Engineer: The target is an adenylate/guanylate cyclase domain-containing protein from an Actinomycetes bacterium.

Target sequence: MLDTLGDAKWKRLLARHDELLRERIAEHGGEVVKKTGDGFFASFENPKAAIDAAVAIQRALSEEIVAPDVRIGVHTGEAFRTGAEGADYGGQDVHVAARVGAIAGAAEILVSTKTLADVGAAFRLSEPREEALRGIAQPVDVVSVYWD

Starting minibinder: MRPVPVNGDGGNSIYYRVYILFVSIVDVEEFRELFREGDEEGNEEEFLEELRERREERRREYRRRRERYRKRRRRRRRQ

A model of the two together, with the target as the first chain:
């Protein structure tokens, strides 16, 4: 190990980051399905809860002195339970959600319009844009949710 | 929980309606390198200032995107 002291501090920073994200997800009734490298896959009971959690995450990180920028994708669809003890979700809509998150910009909350069909006019939104997502046959319409 | 099957003809899976959030760090390797440099003796104040500057730059990009949206929305309303 070339720099084990720096690694320890880095790990503590990531642990604080993870805790902050988990807290905001739980406060909005979400369940962390799994950690995905430097991020999370979480599920919620309704679309407003998912978006409210996304807003809370961006706001909380914007107030941290030492924090990375994050990108967030939100999508609604159908999935099946899979993995050990059914702890994971599989299916095309899980892939769509991951891709929506991957194309989001720094500090952006990107939401599929399918998700917004269920929540009404509670949020400030960008204009829709159509995105062709890698591995997804149909383009997906998305909007940004403004949180500041 | 009693799920409603959505693939009853050919599937062995039961589908649930899910509301999904993915969150990840932007440019995690770049952030880690900046953090490592700030760990050196005497660099804490410079590290914090650099983080603020990088965060401001990324938020400027977010605001520019938001401003482009506001201009397009204004044009569409006038048409």
């Amino acid at each position: 190990m070339l720099d084990t002291l720096g690694d320890a501090k880095w790990k503590r920073l990531l642990a604080r980051h993870d805790e902050l994200l988990r807290e905001r997800i739980a406060e909005h009734g979400g369940e962390v399905v799994k950690k995905t490298g430097d991020g999370f896959f979480a599920s919620f009971e309704n679309p407003k809860a998912a978006i409210d959690a996304a807003v809370a995450i961006q706001r909380a990180l914007s107030e941290e002195i030492v924090a990375p920028d994050v990108r967030i994708g939100v999508h609604t669809g159908e999935a099946f339970r899979t993995g050990a003890e059914g702890a994971d979700y599989g299916g095309q809509d899980v892939h769509v959600a991951a891709r929506v998150g991957a194309i989001a910009g720094a500090a952006e909350i990107l939401v599929s319009t399918k998700t917004l069909a269920d929540v009404g006019a509670a949020f400030r939104l960008s204009e829709p844009r159509e995105e062709a997502l890698r591995g997804i046959a149909q383009p997906v319409d998305v909007v940004s949710v403004y949180w500041d | 929980m009693r799920p409603v099957p959505v693939n009853g003809d050919g599937g062995n899976s039961i589908y649930y309606r899910v509301y999904i959030l993915f969150v990840s760090i932007v440019d995690v390797e770049e952030f880690r390198e900046l953090f490592r440099e700030g760990d050196e003796e005497g660099n804490e104040e410079e590290f914090l200032e650099e983080l603020r500057e990088r965060r401001e730059e990324r938020r400027r990009e977010y605001r520019r995107r938001r401003e482009r949206y506001r201009k397009r929305r204004r044009r569409r309303r006038r048409q």

Analyst: All structures and binding outcomes here are computed predictions, not assay measurements.

Engineer: Is the binder change Ser24Glu tolerated without loss of affinity?

Analyst: Yes, predicted affinity is about unchanged, so the start remains the reference. On the binder's strand, serine's side-chain hydrogen bond to target Arg71 becomes a salt bridge. Glutamate also sits near the target's negative Asp38, which may cancel the benefit.

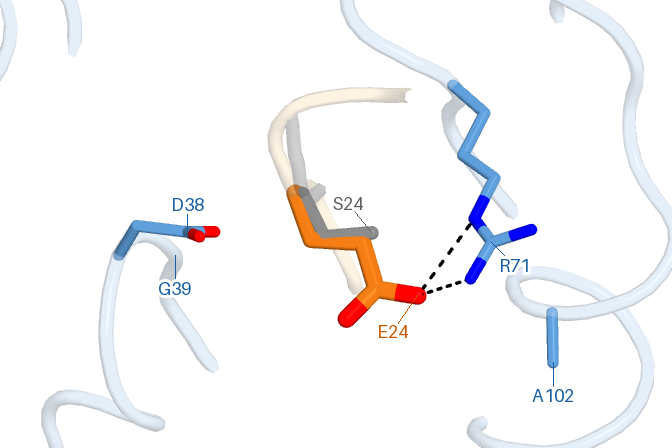
Ser24Glu near target Asp38 and Arg71, with the old side chain gray, the new one orange and target residues blue. Dashes in these pictures mark polar contacts in a single prediction; the text goes by what most predictions agree on, which may be fewer bonds.

Engineer: Would dropping Arg58His mean missing a better binder?

Analyst: Yes, it is predicted to bind better and becomes the reference. In the binder's second helix, histidine replaces arginine's salt bridge to target Asp69 with a hydrogen bond and still touches target Ala106. Binder Arg55 takes up the salt bridge, so the smaller residue may let both engage Asp69.

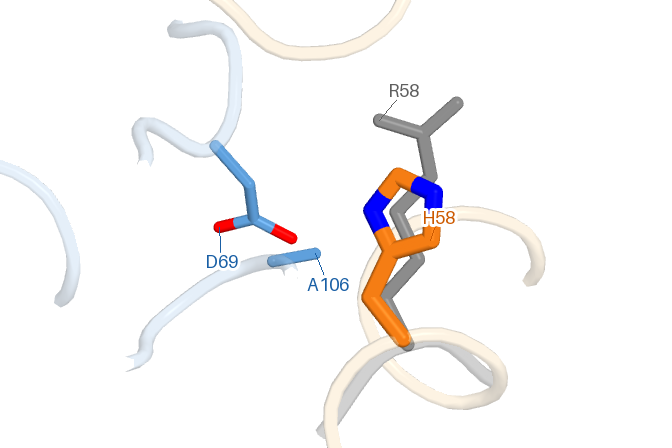
Arg58His beside target Asp69 and Ala106.

Engineer: What does Ser13Arg/Ile20Met/Ser24Glu/Phe31Leu do to binding?

Analyst: It strengthens predicted binding, and all four changes enter the reference. Flexible Met20 keeps isoleucine's contacts with target Phe41, Val94 and Ala97 and also reaches His75, Gly77 and Asp93. Glu24 bridges to target Arg71, whose hydrogen bond to serine's side chain had lapsed. Arg13 stays against target Phe80, while Leu31 keeps target Trp10 and Pro68 but loses Leu13 and Ala67. No single change can take the credit.

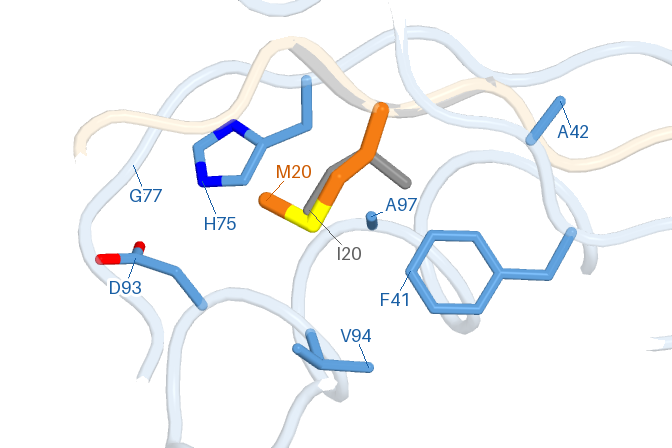
Ile20Met among target Phe41, His75, Gly77, Asp93, Val94 and Ala97.

Engineer: Does Arg13Glu give better affinity than the reference has?

Analyst: No, computed affinity is about equal, and Arg13 stays. Either side chain rests against target Phe80, so charge seems unimportant at this loop position.

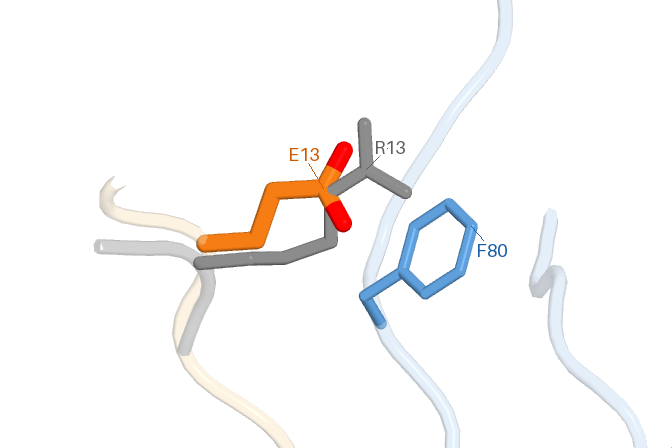
Arg13Glu beside target Phe80.

Engineer: Can the binder take Ile25Met without losing affinity?

Analyst: No, predicted affinity falls, so it is set aside. Methionine keeps isoleucine's contacts with target His17, Asp38 and Pro68 and adds Leu14, but the backbone hydrogen bond to Asp38 disappears. Branched isoleucine may hold the end of the strand in better position.

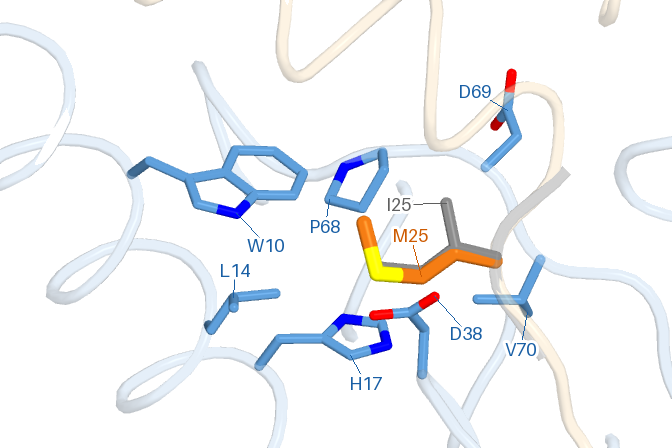
Ile25Met near target Leu14, His17, Asp38 and Pro68.

Engineer: I'm tempted to drop Phe22Met/Phe35Met/Asp39Trp/His58Arg. Would I miss a better binder?

Analyst: No, drop it; modelled binding declines. Both methionines keep the phenylalanines' contacts. In the first helix, Trp39 gains target Lys9 but loses aspartate's hydrogen bonds to the backbone of target Leu5 and Gly6. Restoring Arg58 also undoes an earlier gain. Either could contribute.

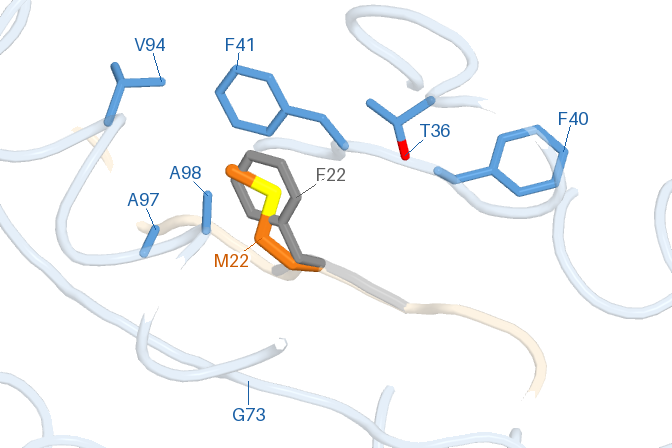
Phe22Met near target Phe41, Gly73, Ala97 and Ala98.

Engineer: How does Met1Ala/Met20Ala/Arg32Gly/Asp39Glu affect binding?

Analyst: It weakens predicted binding, so the reference stands. Ala20 keeps its backbone pairing, but its side chain reaches only target Phe41, probably leaving a gap. Gly32 nearly loses target Trp10, and Glu39 trades the hydrogen bonds to the target's backbone for a salt bridge with Lys9. Ala1 merely grazes target Glu45. The effects cannot be separated.

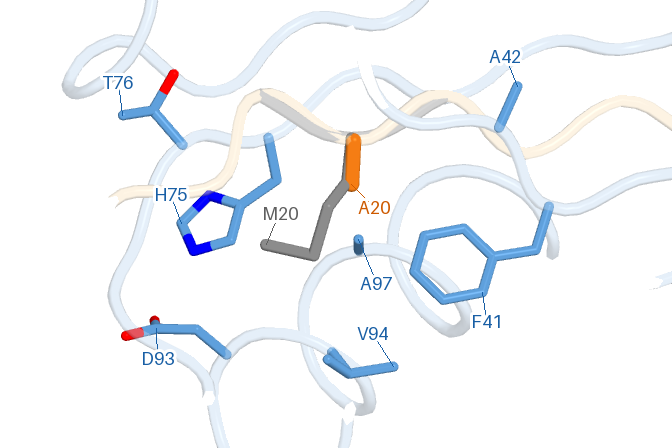
Met20Ala near target Phe41, His75, Asp93, Val94 and Ala97.

Engineer: Does Tyr19Ala improve on the reference's affinity?

Analyst: No, the prediction is about level, and tyrosine stays. Alanine gives up target Glu45, Asn46, Pro47 and Thr76 but keeps the backbone hydrogen bond to Phe44. That pairing may matter more than the ring.

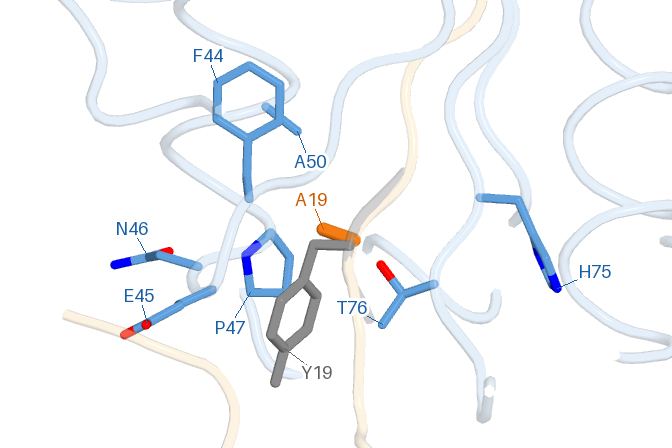
Tyr19Ala near target Phe44, Glu45, Asn46, Pro47 and Thr76.

Engineer: Is Phe22Met tolerated on its own?

Analyst: Yes, with predicted affinity unchanged, so it is not adopted. Like phenylalanine, methionine lies against target Phe41, Ala97 and Ala98 and pairs with the Gly73 backbone. The earlier decline therefore probably involves its companion changes.

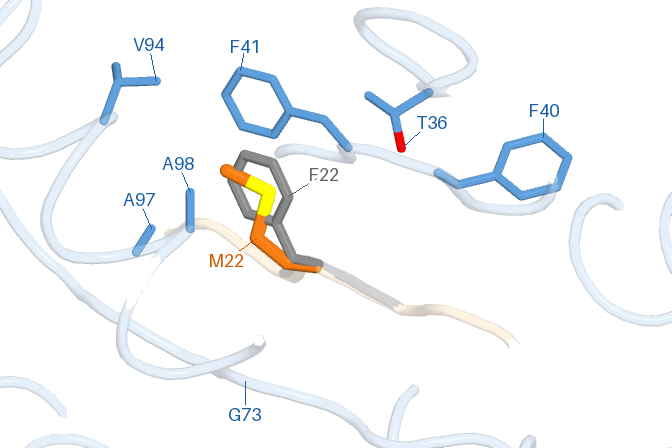
Phe22Met near target Phe41, Gly73, Ala97 and Ala98.

Engineer: Would skipping Val4Asn cost us a better binder?

Analyst: No, it is expected to bind about the same and is left out. Neither residue makes lasting contact with the target from this N-terminal loop.

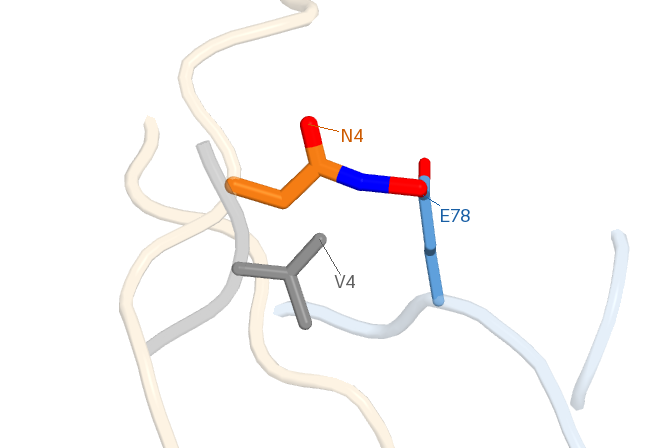
Val4Asn with target Glu78.

Engineer: What does Tyr19Phe do to binding?

Analyst: Nothing notable in the prediction, so Tyr19 remains. Phenylalanine keeps the same contacts with target Phe44 through Pro47 and Thr76. The hydroxyl appears dispensable, consistent with the alanine trial.

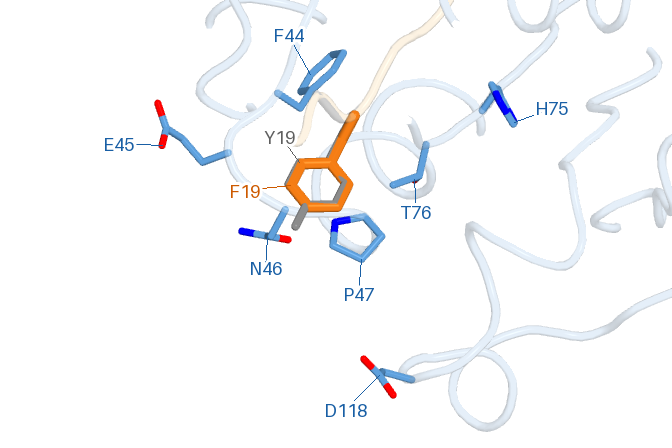
Tyr19Phe near target Phe44, Glu45, Asn46, Pro47 and Thr76.

Engineer: Does Arg66His give better affinity than the reference?

Analyst: No, modelled affinity is similar, and arginine stays. In the second helix, histidine loses the salt bridge to target Asp148 and only brushes Tyr146. It also removes a positive charge near target Arg124, so loss and relief may balance.

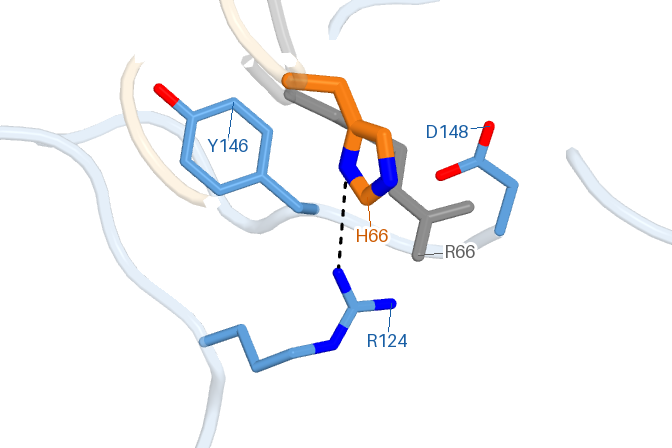
Arg66His near target Arg124, Tyr146 and Asp148, with the old binder laid onto the new pose.

Engineer: Is Arg59Met tolerated without loss of affinity?

Analyst: Yes, predicted affinity even improves, making this the reference. Arg59 had ceased to make stable contact, whereas methionine settles against target Trp147, plausibly because a nonpolar chain suits that aromatic surface. Binder Arg55 also regains its salt bridge to target Asp69, which had lapsed.

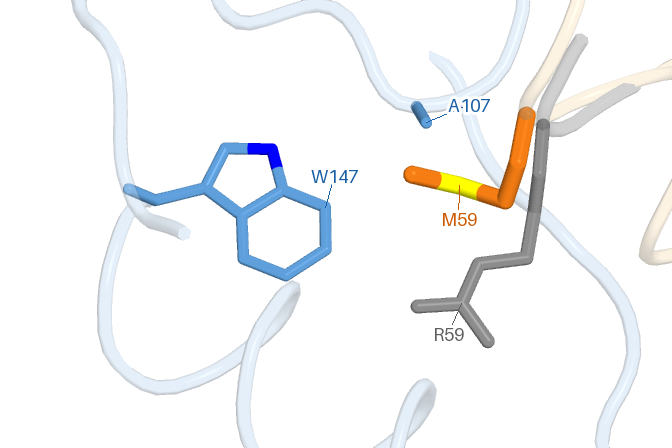
Arg59Met beside target Ala107 and Trp147.

Engineer: If I drop Tyr15Trp, do I miss a better binder?

Analyst: No, computed binding is about the same, so it can go. The larger ring covers the same target residues, Glu78, Ala79 and Phe80, while binder Arg17 loses its salt bridge to Glu78.

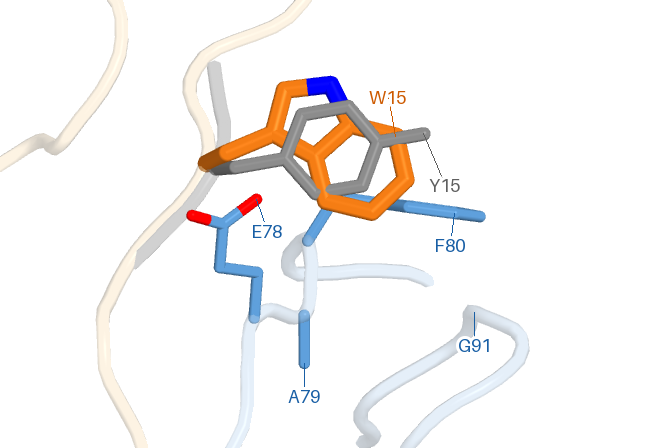
Tyr15Trp near target Glu78, Ala79 and Phe80.

Engineer: What happens to binding with Ile14Leu/Tyr16Gly/Phe22Ile/Glu24Thr?

Analyst: Predicted binding holds steady, and the reference is unchanged. Leu14, like isoleucine, only skims target Ala79 and Phe80. Gly16 loses target Arg81, Ile22 loses Ala98, and Thr24 touches Arg71 without a salt bridge. All three strand positions keep their backbone hydrogen bonds, which may explain the tolerance.

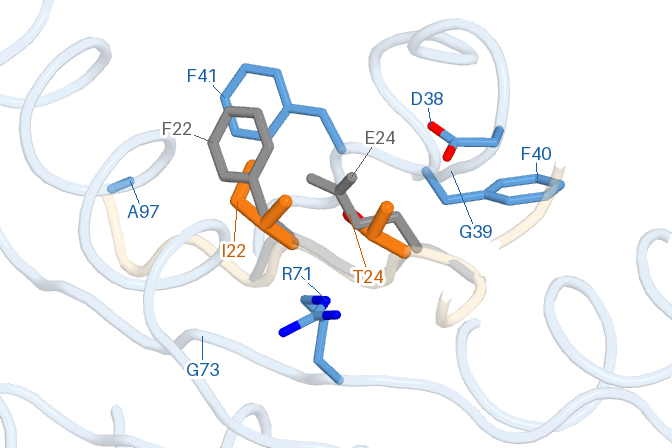
Phe22Ile and Glu24Thr near target Phe41, Arg71, Gly73 and Ala97.

Engineer: Does Arg2Lys beat the reference on affinity?

Analyst: No, expected affinity is about equal, and Arg2 stays. Arginine only grazes target Glu45 and lysine makes no lasting contact, so little seems at stake.

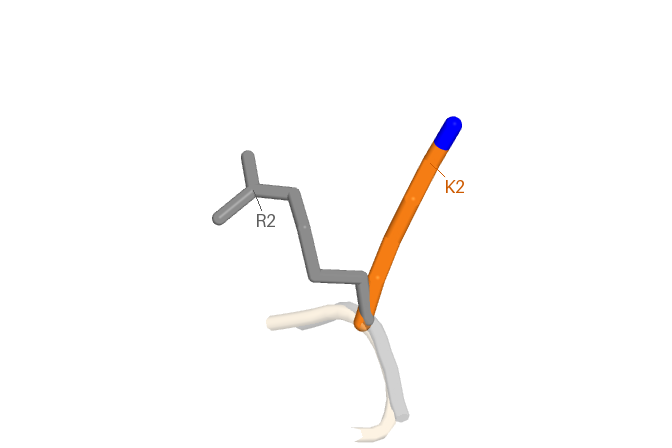
Arg2Lys, with no target residue close enough to be drawn.

Engineer: Does affinity survive Phe22Val?

Analyst: Yes, it is predicted to be unchanged, and phenylalanine stays. Valine loses target Ala98 but keeps Phe41, Ala97 and the backbone bond to Gly73. A modest hydrophobic side chain seems sufficient here.

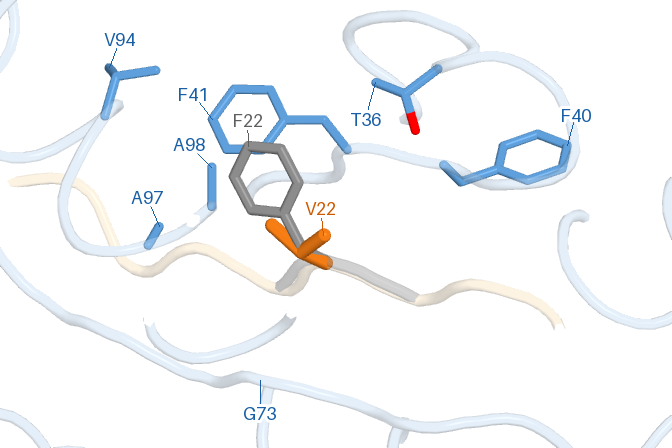
Phe22Val near target Phe41, Gly73, Ala97 and Ala98.

Engineer: Would leaving out Leu31Ile/Phe35Ile/Asp39Tyr/Lys71Arg mean missing a better binder?

Analyst: No, leave it out; predicted binding drops sharply. Ile31 largely withdraws from target Trp10 and Pro68, though Ile35 keeps target Lys9, Trp10 and Leu13. Tyr39 touches Lys9 but loses the hydrogen bonds to target Leu5 and Gly6, and binder Arg71 loses lysine's contact with target Glu127. Binder Ile25's backbone bond to target Asp38 also goes. Branched isoleucines may unsettle the first helix, but no cause is isolated.

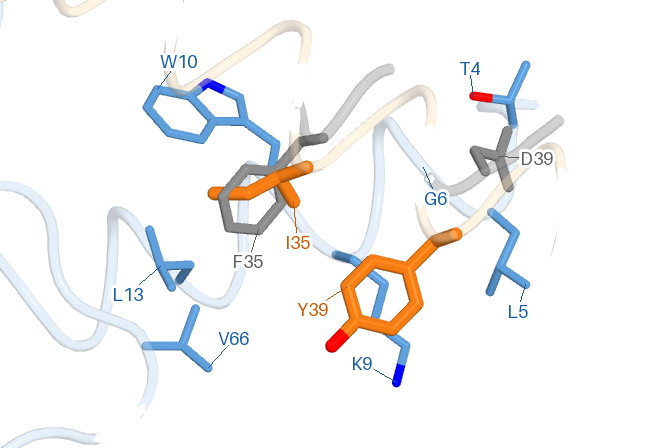
Phe35Ile and Asp39Tyr near target Leu5, Gly6, Lys9, Trp10 and Leu13.

Engineer: Which design is best overall?

Analyst: The one carrying Ser13Arg/Ile20Met/Ser24Glu/Phe31Leu/Arg58His/Arg59Met. It is predicted to bind far better than the start, with a confidently modelled interface.

Its sequence: MRPVPVNGDGGNRIYYRVYMLFVEIVDVEELRELFREGDEEGNEEEFLEELRERREEHMREYRRRRERYRKRRRRRRRQ

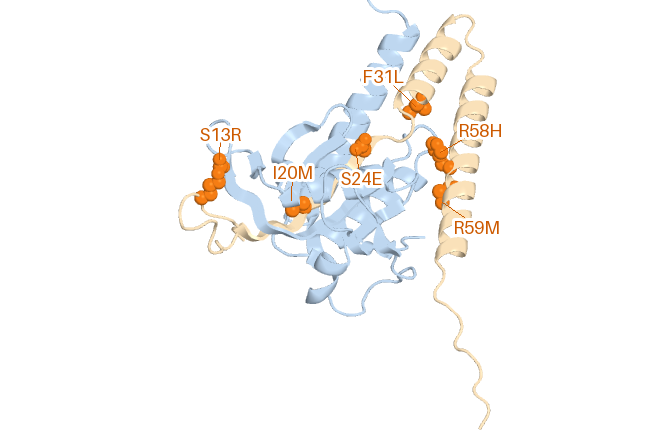
The whole final complex, with the target pale blue, the binder pale orange and side chains that differ from the start as orange spheres.

Engineer: What does this target want from a binder?

Analyst: The predictions favor a strand, binder residues 16 to 25, whose backbone pairs with target strands on both sides. Hydrophobic Met20, Leu21 and Val23 fill the adjoining surfaces, though the last two are never varied and Met20's benefit is not isolated. Position 22 accepts several hydrophobic sizes, positions 13, 19 and 24 are permissive, and 25 favors isoleucine over methionine.

In the second helix, they favor His58 hydrogen-bonding to target Asp69 and nonpolar Met59 against target Trp147. In the first, the best design has Leu31 and Phe35 against target Trp10, and Asp39 bonded to the backbone of target Leu5 and Gly6.

They argue against losing Ile25's backbone bond, and suggest caution about shrinking Met20 or replacing Asp39. Every trial replacing that aspartate has weaker predicted binding, although other changes always accompany it.